# Designing a minibinder against ribosomal protein uL23

The target is uL23, a protein of the large ribosomal subunit, from *Lachnoclostridium phytofermentans*. Its binding site combines a short strand near the N-terminus with neighbouring helices, loops and the C-terminal tail, presenting hydrophobic side chains alongside charged groups and backbone atoms.

Target sequence: MANLKYYDVILKPIVTEKSMNSMSEKKYSFSVHPEATKTQVKEAVEKMFAGTKVASVNTMNLEGKNRRRGNTSGKTSKTKKAIVQLTADSAEIEIFTGL

Starting binder, 88 residues: SEIEFLREILRVLRELLRRIREKPNPFRFSEEERRLFRRLMELRGRYRPERFPYPFEEYEGYSGLEMVVEIRFYLMLMMIRFEEAERQ

In silico complex, binder last:
């Protein structure tokens, strides 16, 4: 069983109208590894994004109604979404600056 | 080698970020920037997936906002993986 390194936890950022509206409250959305725990998500965010402090993480499993056409990793797969709430004194997450 | 492949991905990422930073509107991609983004996605698909998570995203419908955020995130990730590869 492969160990999940902190940099393997977050797969990509999620940018939707809803997620953008939440950023003013320091709430950010990510696609994360399906096996990632809330604790692993917290650690990954705090390690990858300097100055951040996570108050809470909510996760949800997204089922694959959506069948992806194959690429190099193109098997049907479930995804996991994480909504990460930062503390009030936390730095903002830099990749979302200016949105 | 893996280091040389990561270096190429980083070069494309840095060029995209440079262009984005120099634009009046960083979220409006020119045809050249969309071409570079497609190149980036091609390189990502050829990179060793066993060393990375398995994101299954189709990127052809991405807005400029989505592309900018993805580029920023992927640069950070590739720099971390480059540093890890150098330790070996």
């Amino acid at each position: 069983m492969a160990n999940l390194k902190y940099y393997d936890v977050i797969l990509k950022p999620i940018v939707t109208e809803k997620s953008m509206n939440s950023m003013s409250e320091k709430k950010y959305s990510f696609s994360v590894h399906p096996e990632a725990t809330k604790t692993q998500v917290k650690e990954a965010v705090e390690k990858m994004f300097a100055g951040t402090k996570v108050a809470s993480v909510n996760t949800m499993n997204l089922e694959g109604k959506n069948r992806r056409r194959g690429n190099t990793s193109g098997k049907t797969s479930k995804t996991k979404k994480a909504i990460v709430q930062l503390t009030a004194d936390s730095a903002e997450i830099e990749i979302f600056t200016g949105l | 080698s893996e280091i040389e492949f990561l270096r190429e991905i980083l070069r494309v990422l840095r060029e995209l970020l440079r262009r984005i930073r120099e634009k009046p509107n960083p979220f409006r991609f020119s045809e050249e920037e969309r071409r570079l983004f497609r190149r980036l996605m091609e390189l990502r698909g050829r990179y060793r997936p066993e060393r990375f998570p398995y994101p299954f995203e189709e990127y052809e419908g991405y807005s400029g906002l989505e592309m900018v955020v993805e580029i920023r995130f992927y640069l950070m990730l590739m720099m971390i993986r480059f540093e890890e590869a150098e330790r070996q």

The starting binder lays its fourth helix across this site, from target Tyr7 at one end to target Met20 and Leu99 at the other. All structures and changes in binding described here are computational predictions, not experimental observations. Each trial makes one or more substitutions in the binder, starting from the best design so far, and is compared with that design.

## Trial 1: Arg72Glu

Arg72Glu ranks worse than the starting design. On helix 4, the arginine donates hydrogen bonds to the backbone of target Ile95 and Thr97. Glutamate still rests against Ile95 but cannot donate these bonds, and the binder shifts. Their loss probably explains the decline.

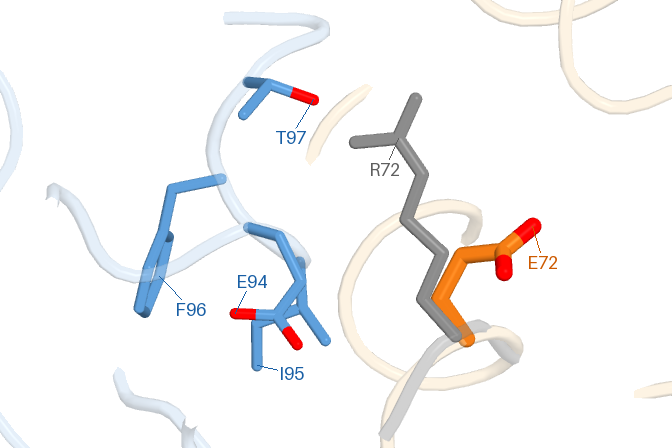
Arg72Glu, with the old side chain in gray, the new one in orange, and target Glu94, Ile95, Phe96 and Thr97 in blue. Only one of the repeated predictions is pictured each time, with dashes for its possible hydrogen bonds; a bond that most other predictions lack is treated as absent in the text.

## Trial 2: Glu70Asp

Glu70Asp scores below the starting design. The substitution shortens a helix 4 side chain while keeping its charge, and both versions only graze target Lys12 and Pro13. Binder Phe27 loses contact with target Leu99, but the local contacts offer no clear explanation.

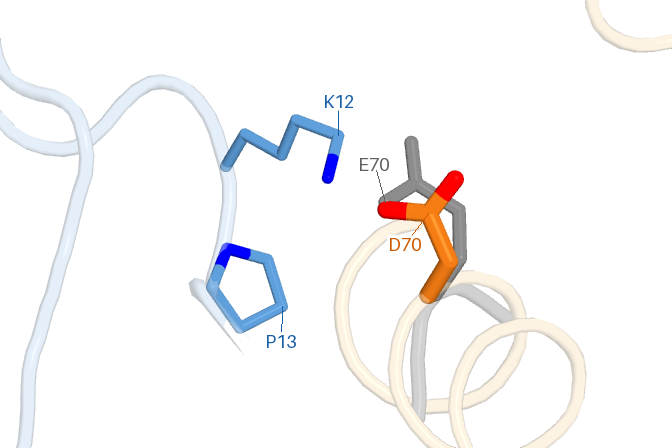
Glu70Asp beside target Lys12 and Pro13.

## Trial 3: Pro53Ala

Pro53Ala ranks about level with the starting design and is not kept. This loop proline brushes target Leu11, whereas alanine makes no lasting contact. Neither that touch nor the rigid ring appears to matter much in this design.

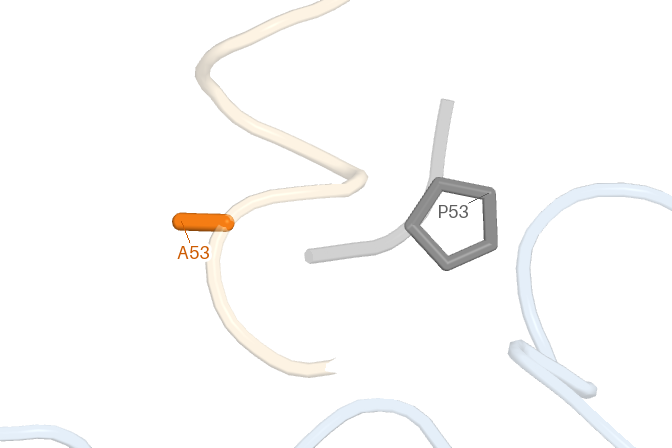
Pro53Ala, with the old binder overlaid on the new pose and no target residue near enough to draw.

## Trial 4: Glu58Leu

Glu58Leu gives a poorer predicted binder. Neither side chain, on helix 3, has a steady contact with the target, so the effect is presumably indirect. The binder shifts: its Glu66 meets target Val15, while its Phe27 and Leu65 leave target Leu99 and Met20, respectively.

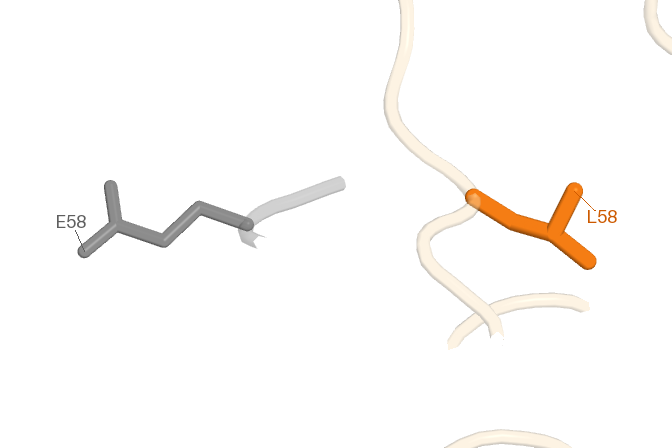
Glu58Leu, with the old binder superimposed on the new pose and no target residue within drawing range.

## Trial 5: Phe56Pro

Phe56Pro scores above the starting design and becomes the best design so far. This helix 3 position makes no persistent target contact with either residue, but nearby binder Tyr54 now lies against target Lys12. Proline restricts the backbone and may help position the preceding loop.

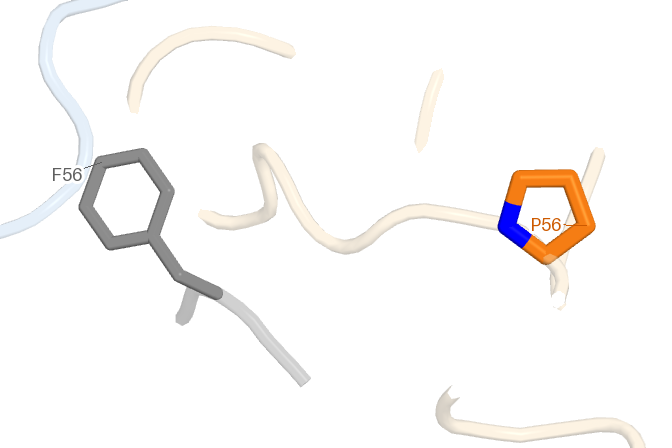
Phe56Pro, with the old binder laid onto the new pose and the target too distant to draw.

## Trial 6: Glu70Gln/Phe73Leu

Glu70Gln/Phe73Leu ranks far worse. Binder Phe73, midway along helix 4, nestles among target Ile10, Leu11, Lys12, Pro13, Met48, Phe49 and Ile95. The smaller leucine no longer reaches Leu11, Pro13 or Met48. Meanwhile, the glutamate that lay against target Lys12 gives way to a neutral glutamine that only skims the strand. An underfilled pocket is a likely cause, although the two effects cannot be separated.

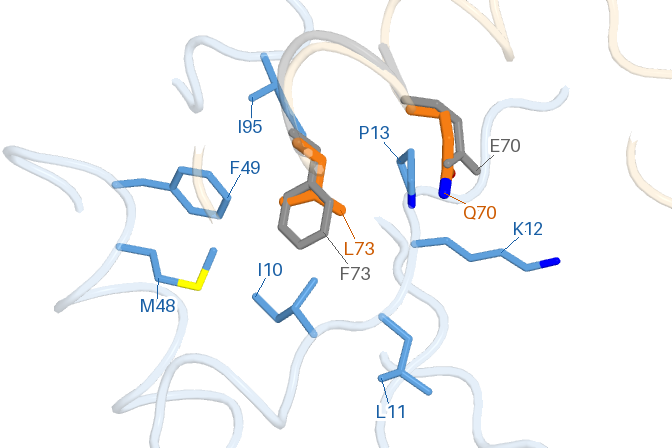
Glu70Gln/Phe73Leu among target Ile10 to Pro13, Met48, Phe49 and Ile95.

## Trial 7: Glu58Ser/Glu70Ala

Glu58Ser/Glu70Ala is inferior by the score. Binder position 58 has no lasting target contact before or after, while alanine at 70 gives up the contact with target Lys12. Removing an acid beside that lysine may be costly, but the serine could also contribute.

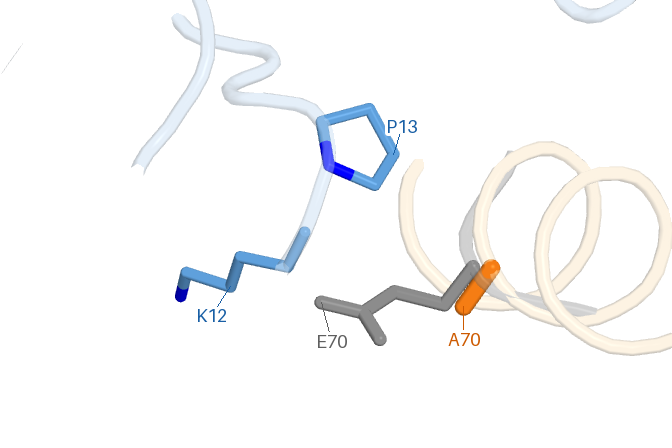
Glu70Ala near target Lys12 and Pro13.

## Trial 8: Arg72Trp

Arg72Trp scores far below the best design so far. Tryptophan lies against target Ile95 and Leu99, but the hydrogen bonds to the backbone of target Ile95 and Thr97 disappear and the binder moves. As with glutamate, nonpolar contact seems unable to replace those bonds.

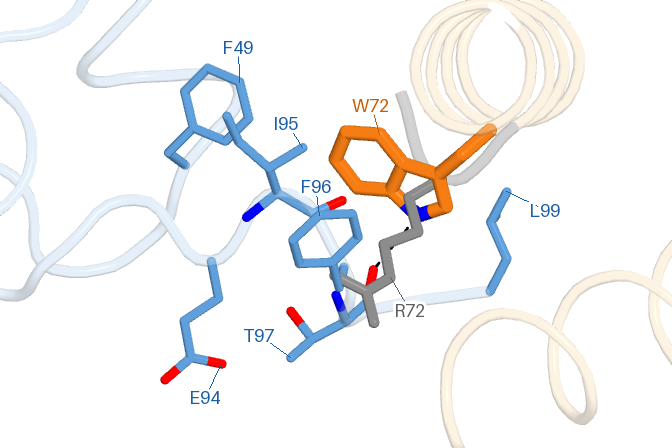
Arg72Trp with target Phe49, Glu94 to Thr97, and Leu99.

## Trial 9: Leu65Lys

Leu65Lys makes a better predicted binder and is carried forward with Pro56. On helix 4, lysine touches target Met20 and Leu99 just as leucine does, and farther along, binder Glu84 gains a hydrogen bond to target Tyr7. Lysine may suit this edge of the site because its hydrocarbon stem preserves packing while its charged tip can face water.

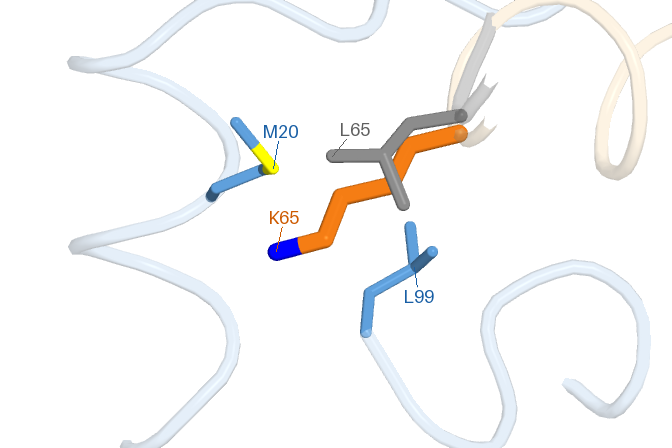
Leu65Lys beside target Met20 and Leu99.

## Trial 10: Glu66Gln/Val69Ala

Glu66Gln/Val69Ala is superior by the score, and both helix 4 substitutions are kept. Glutamine retains the contact with target Val15 and adds hydrogen bonds to the backbone of target Pro13 and Val15. Its amide can both donate and accept, which suits exposed backbone. Alanine keeps only target Pro13, giving up valine's contacts with Val15, Ile95, Phe96 and Leu99.

A binder loop also rearranges, placing its Arg51 on target Pro34, its Phe52 on target Leu11 and its Tyr54 on target Thr76. The new interactions may outweigh the lost ones, but neither substitution can be credited alone.

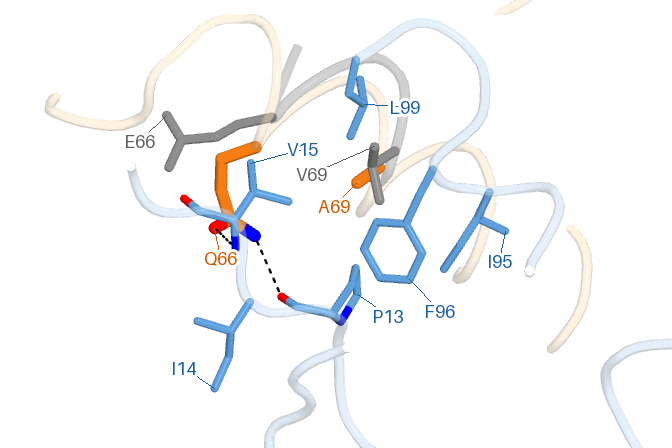
Glu66Gln/Val69Ala with target Pro13, Ile14, Val15, Ile95, Phe96 and Leu99.

## Trial 11: Pro53Ala

Pro53Ala, repeated on the best design so far, ranks far worse. Proline only brushes target Thr76, yet with alanine all the new loop contacts just described vanish, and binder Arg51 turns to target Tyr7, Asp8 and Ile10. The proline probably now supports the rearranged loop. A substitution that is neutral in one design, as in trial 3, can be damaging in another.

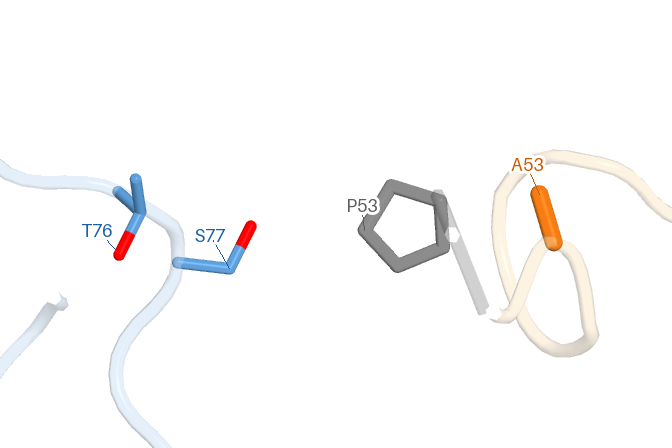
Pro53Ala near target Thr76 and Ser77.

## Trial 12: Glu84Tyr

With Glu84Tyr, the design is a poorer predicted binder. Near the end of helix 4, glutamate rests against target Tyr7, which the new tyrosine hardly touches, so the added ring brings no firm aromatic packing. The binder loop also loses its contacts with target Pro34 and Thr76.

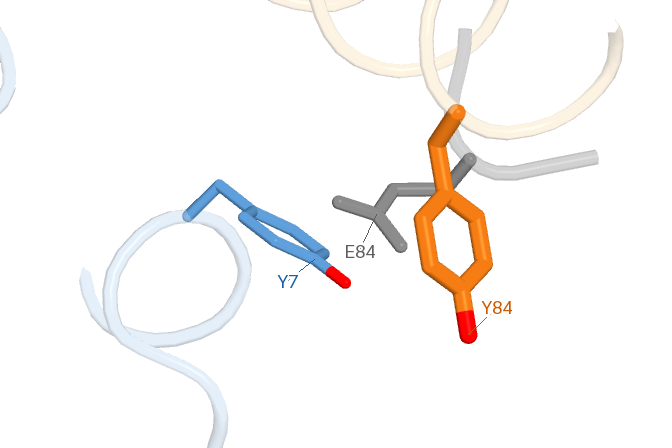
Glu84Tyr beside target Tyr7.

## Trial 13: Arg81Glu

Arg81Glu scores below the best design so far. This helix 4 arginine lies against target Tyr7 and forms a salt bridge with target Asp8. Glutamate keeps neither interaction, consistent with a shorter side chain whose charge repels the aspartate.

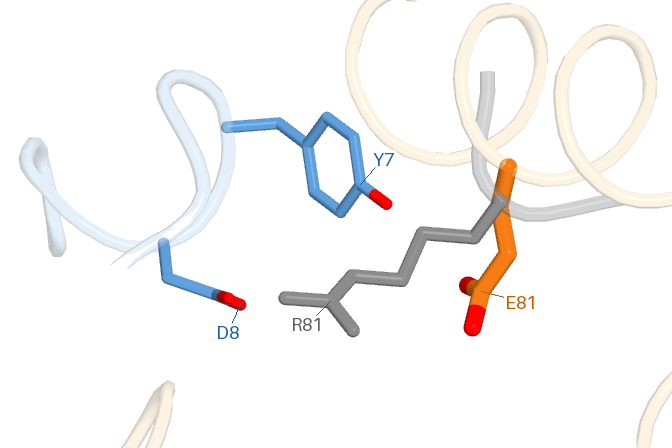
Arg81Glu with target Tyr7 and Asp8.

## Trial 14: Phe27His/Glu58Asp

Phe27His/Glu58Asp ranks worse. From a binder loop, phenylalanine covers target Gly98 and Leu99. The more polar histidine keeps the Leu99 contact and hydrogen-bonds to the Gly98 backbone. Aspartate at binder position 58 loses a faint contact with target Lys65, and binder Arg51 and Phe52 change partners. Either substitution could be responsible.

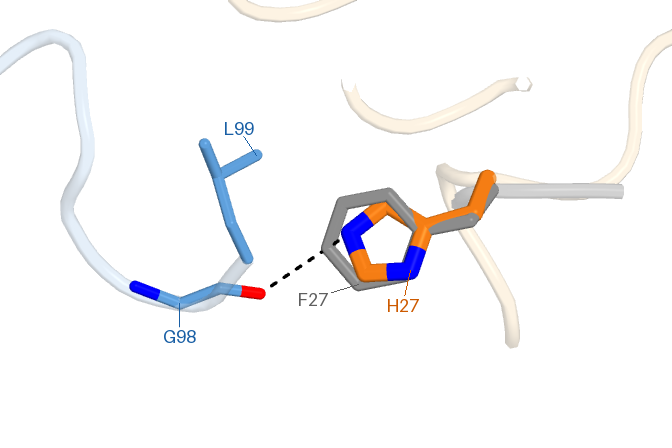
Phe27His next to target Gly98 and Leu99.

## Trial 15: Arg72Ser/Arg81Tyr

Arg72Ser/Arg81Tyr is far inferior by the score. Serine touches target Phe96 and still bonds to the backbone of target Thr97, but loses the bond to Ile95. Tyrosine preserves contact with target Tyr7 but cannot form the salt bridge to Asp8. The binder shifts, plausibly because polar anchors are weakened at separate points along its helix.

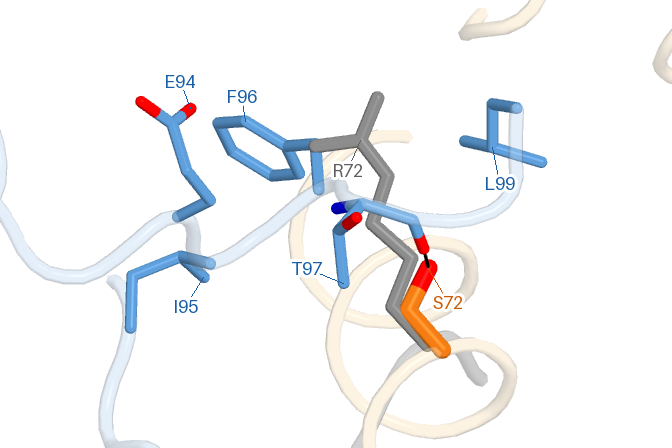
Arg72Ser with target Glu94 to Thr97 and Leu99.

## Trial 16: Arg51Val

Arg51Val yields a poorer predicted binder. The loop arginine spans target Leu11 and Pro34, while valine reaches only Leu11. Binder Phe52 and Tyr54 also leave target Leu11 and Thr76, respectively. Side-chain length seems useful here, and a new salt bridge from binder Glu58 to target Lys12 does not compensate.

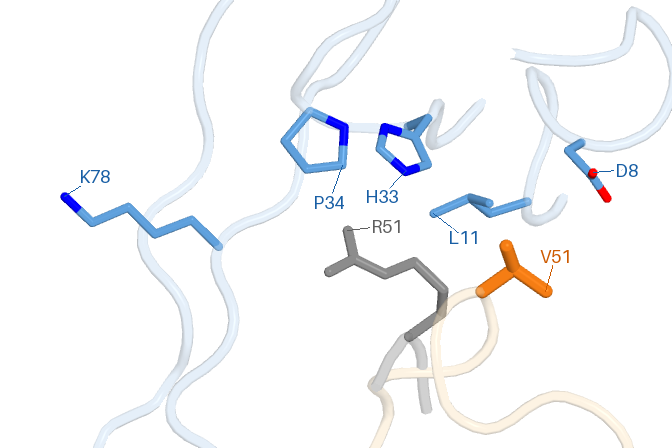
Arg51Val among target Asp8, Leu11, His33, Pro34 and Lys78.

## Trial 17: Phe73His/Ile80Val

Phe73His/Ile80Val ranks worse. Histidine gains a hydrogen bond to the backbone of target Ile10 but loses target Leu11, Met48, Phe49 and Ile95. In the shifted pose, valine on helix 4 keeps target Tyr7 and adds Tyr6 and Met48. Reduced hydrophobic packing at binder position 73 is a plausible cause, though it is not isolated.

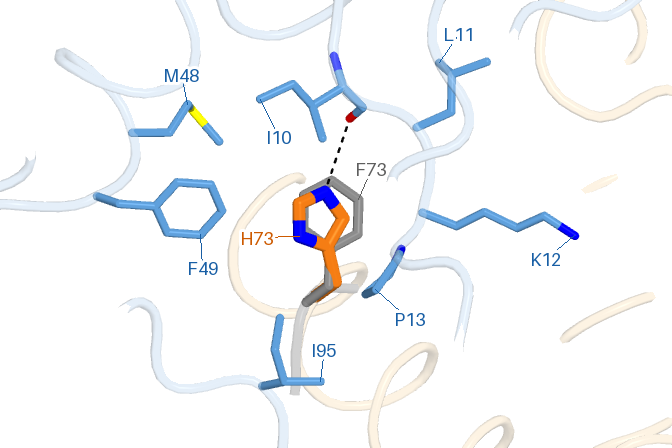
Phe73His amid target Ile10 to Pro13, Met48, Phe49 and Ile95.

## Trial 18: Gln66Tyr

Gln66Tyr scores far below the best design so far. Tyrosine bonds to the backbone of target Pro13 and touches target Ile14 and Val15, but the Val15 backbone bond is lost, as are binder loop contacts with target Pro34 and Thr76. Glutamine's compact amide appears to match this backbone better than a bulky phenol does.

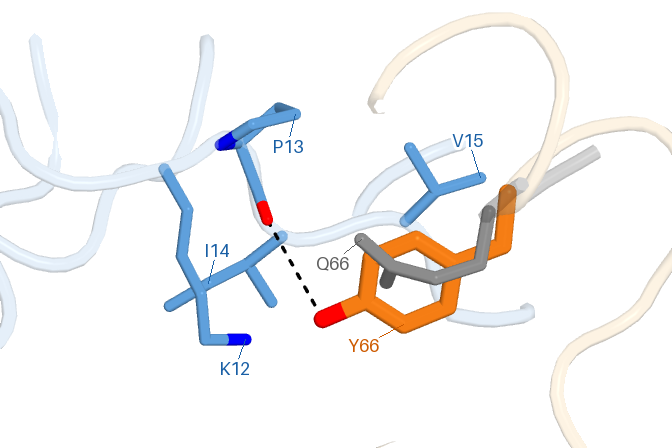
Gln66Tyr alongside target Lys12, Pro13, Ile14 and Val15.

## Trial 19: Ala69Val/Phe73Tyr

Ala69Val/Phe73Tyr is inferior by the score. Valine recovers its contacts with target Val15, Ile95, Phe96 and Leu99. Tyrosine bonds to the backbone of target Ile10 and keeps the pocket contacts except Leu11. However, the binder loop again lets go of target Pro34 and Thr76. Added bulk at either position may alter how the helix sits.

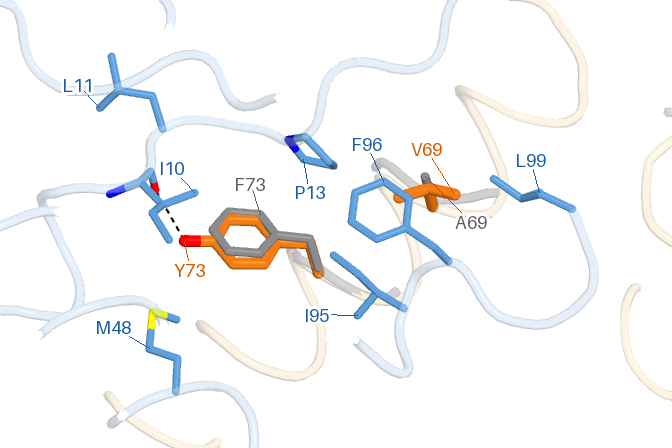
Ala69Val/Phe73Tyr with target Ile10, Leu11, Pro13, Met48, Ile95, Phe96 and Leu99.

## The final design

The best design overall comes from trial 10 and carries Phe56Pro/Leu65Lys/Glu66Gln/Val69Ala. It ranks far better than the starting design, and its interface is predicted with confidence.

Final sequence: SEIEFLREILRVLRELLRRIREKPNPFRFSEEERRLFRRLMELRGRYRPERFPYPPEEYEGYSGKQMVAEIRFYLMLMMIRFEEAERQ

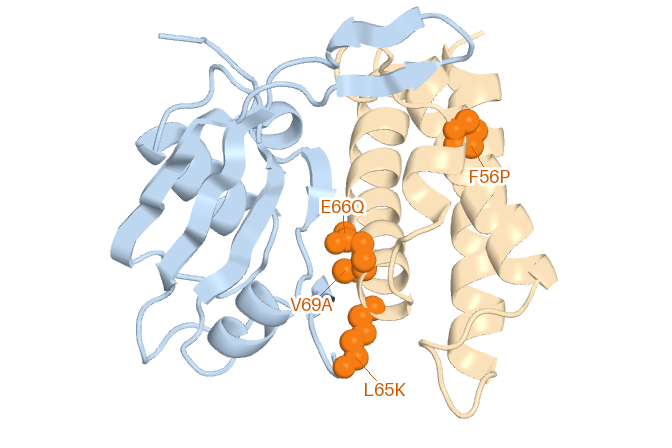
The final complex, with the target in pale blue, the binder in pale orange and side chains that differ from the start as orange spheres.

## What this target wants from a binder

The predictions favor a helix with a hydrophobic centre flanked by polar anchors. Binder Phe73 fills the pocket bounded by the target's strand, Met48, Phe49 and Ile95, with binder Met76 alongside. Binder Gln66 supplies an amide for the backbone of target Pro13 and Val15, and binder Arg72 a long hydrogen-bond donor for that of target Ile95 and Thr97. Complementary charges pair binder Glu70 with target Lys12 and binder Arg81 with target Asp8, while binder Leu77, Ile80 and Glu84 gather around target Tyr7.

Elsewhere on the binder, the predictions favor lysine at 65, alanine at 69 in combination with Gln66, and proline at 56. Binder Phe27 covers the target's tail, and the long Arg51 and rigid Pro53 appear to help a loop reach target Pro34 and Thr76.

The predictions disfavor reversing the charge of binder Arg72 or Arg81, shortening Glu70, replacing Glu58 with leucine, and placing large aromatic rings at 66, 72 or 84. Every replacement of Phe73 also ranks worse, though each comes with a second substitution. Extra contacts generally fail to improve predicted binding when they come at the expense of the backbone hydrogen bonds made by Gln66 and Arg72, the filled pocket or the final loop arrangement.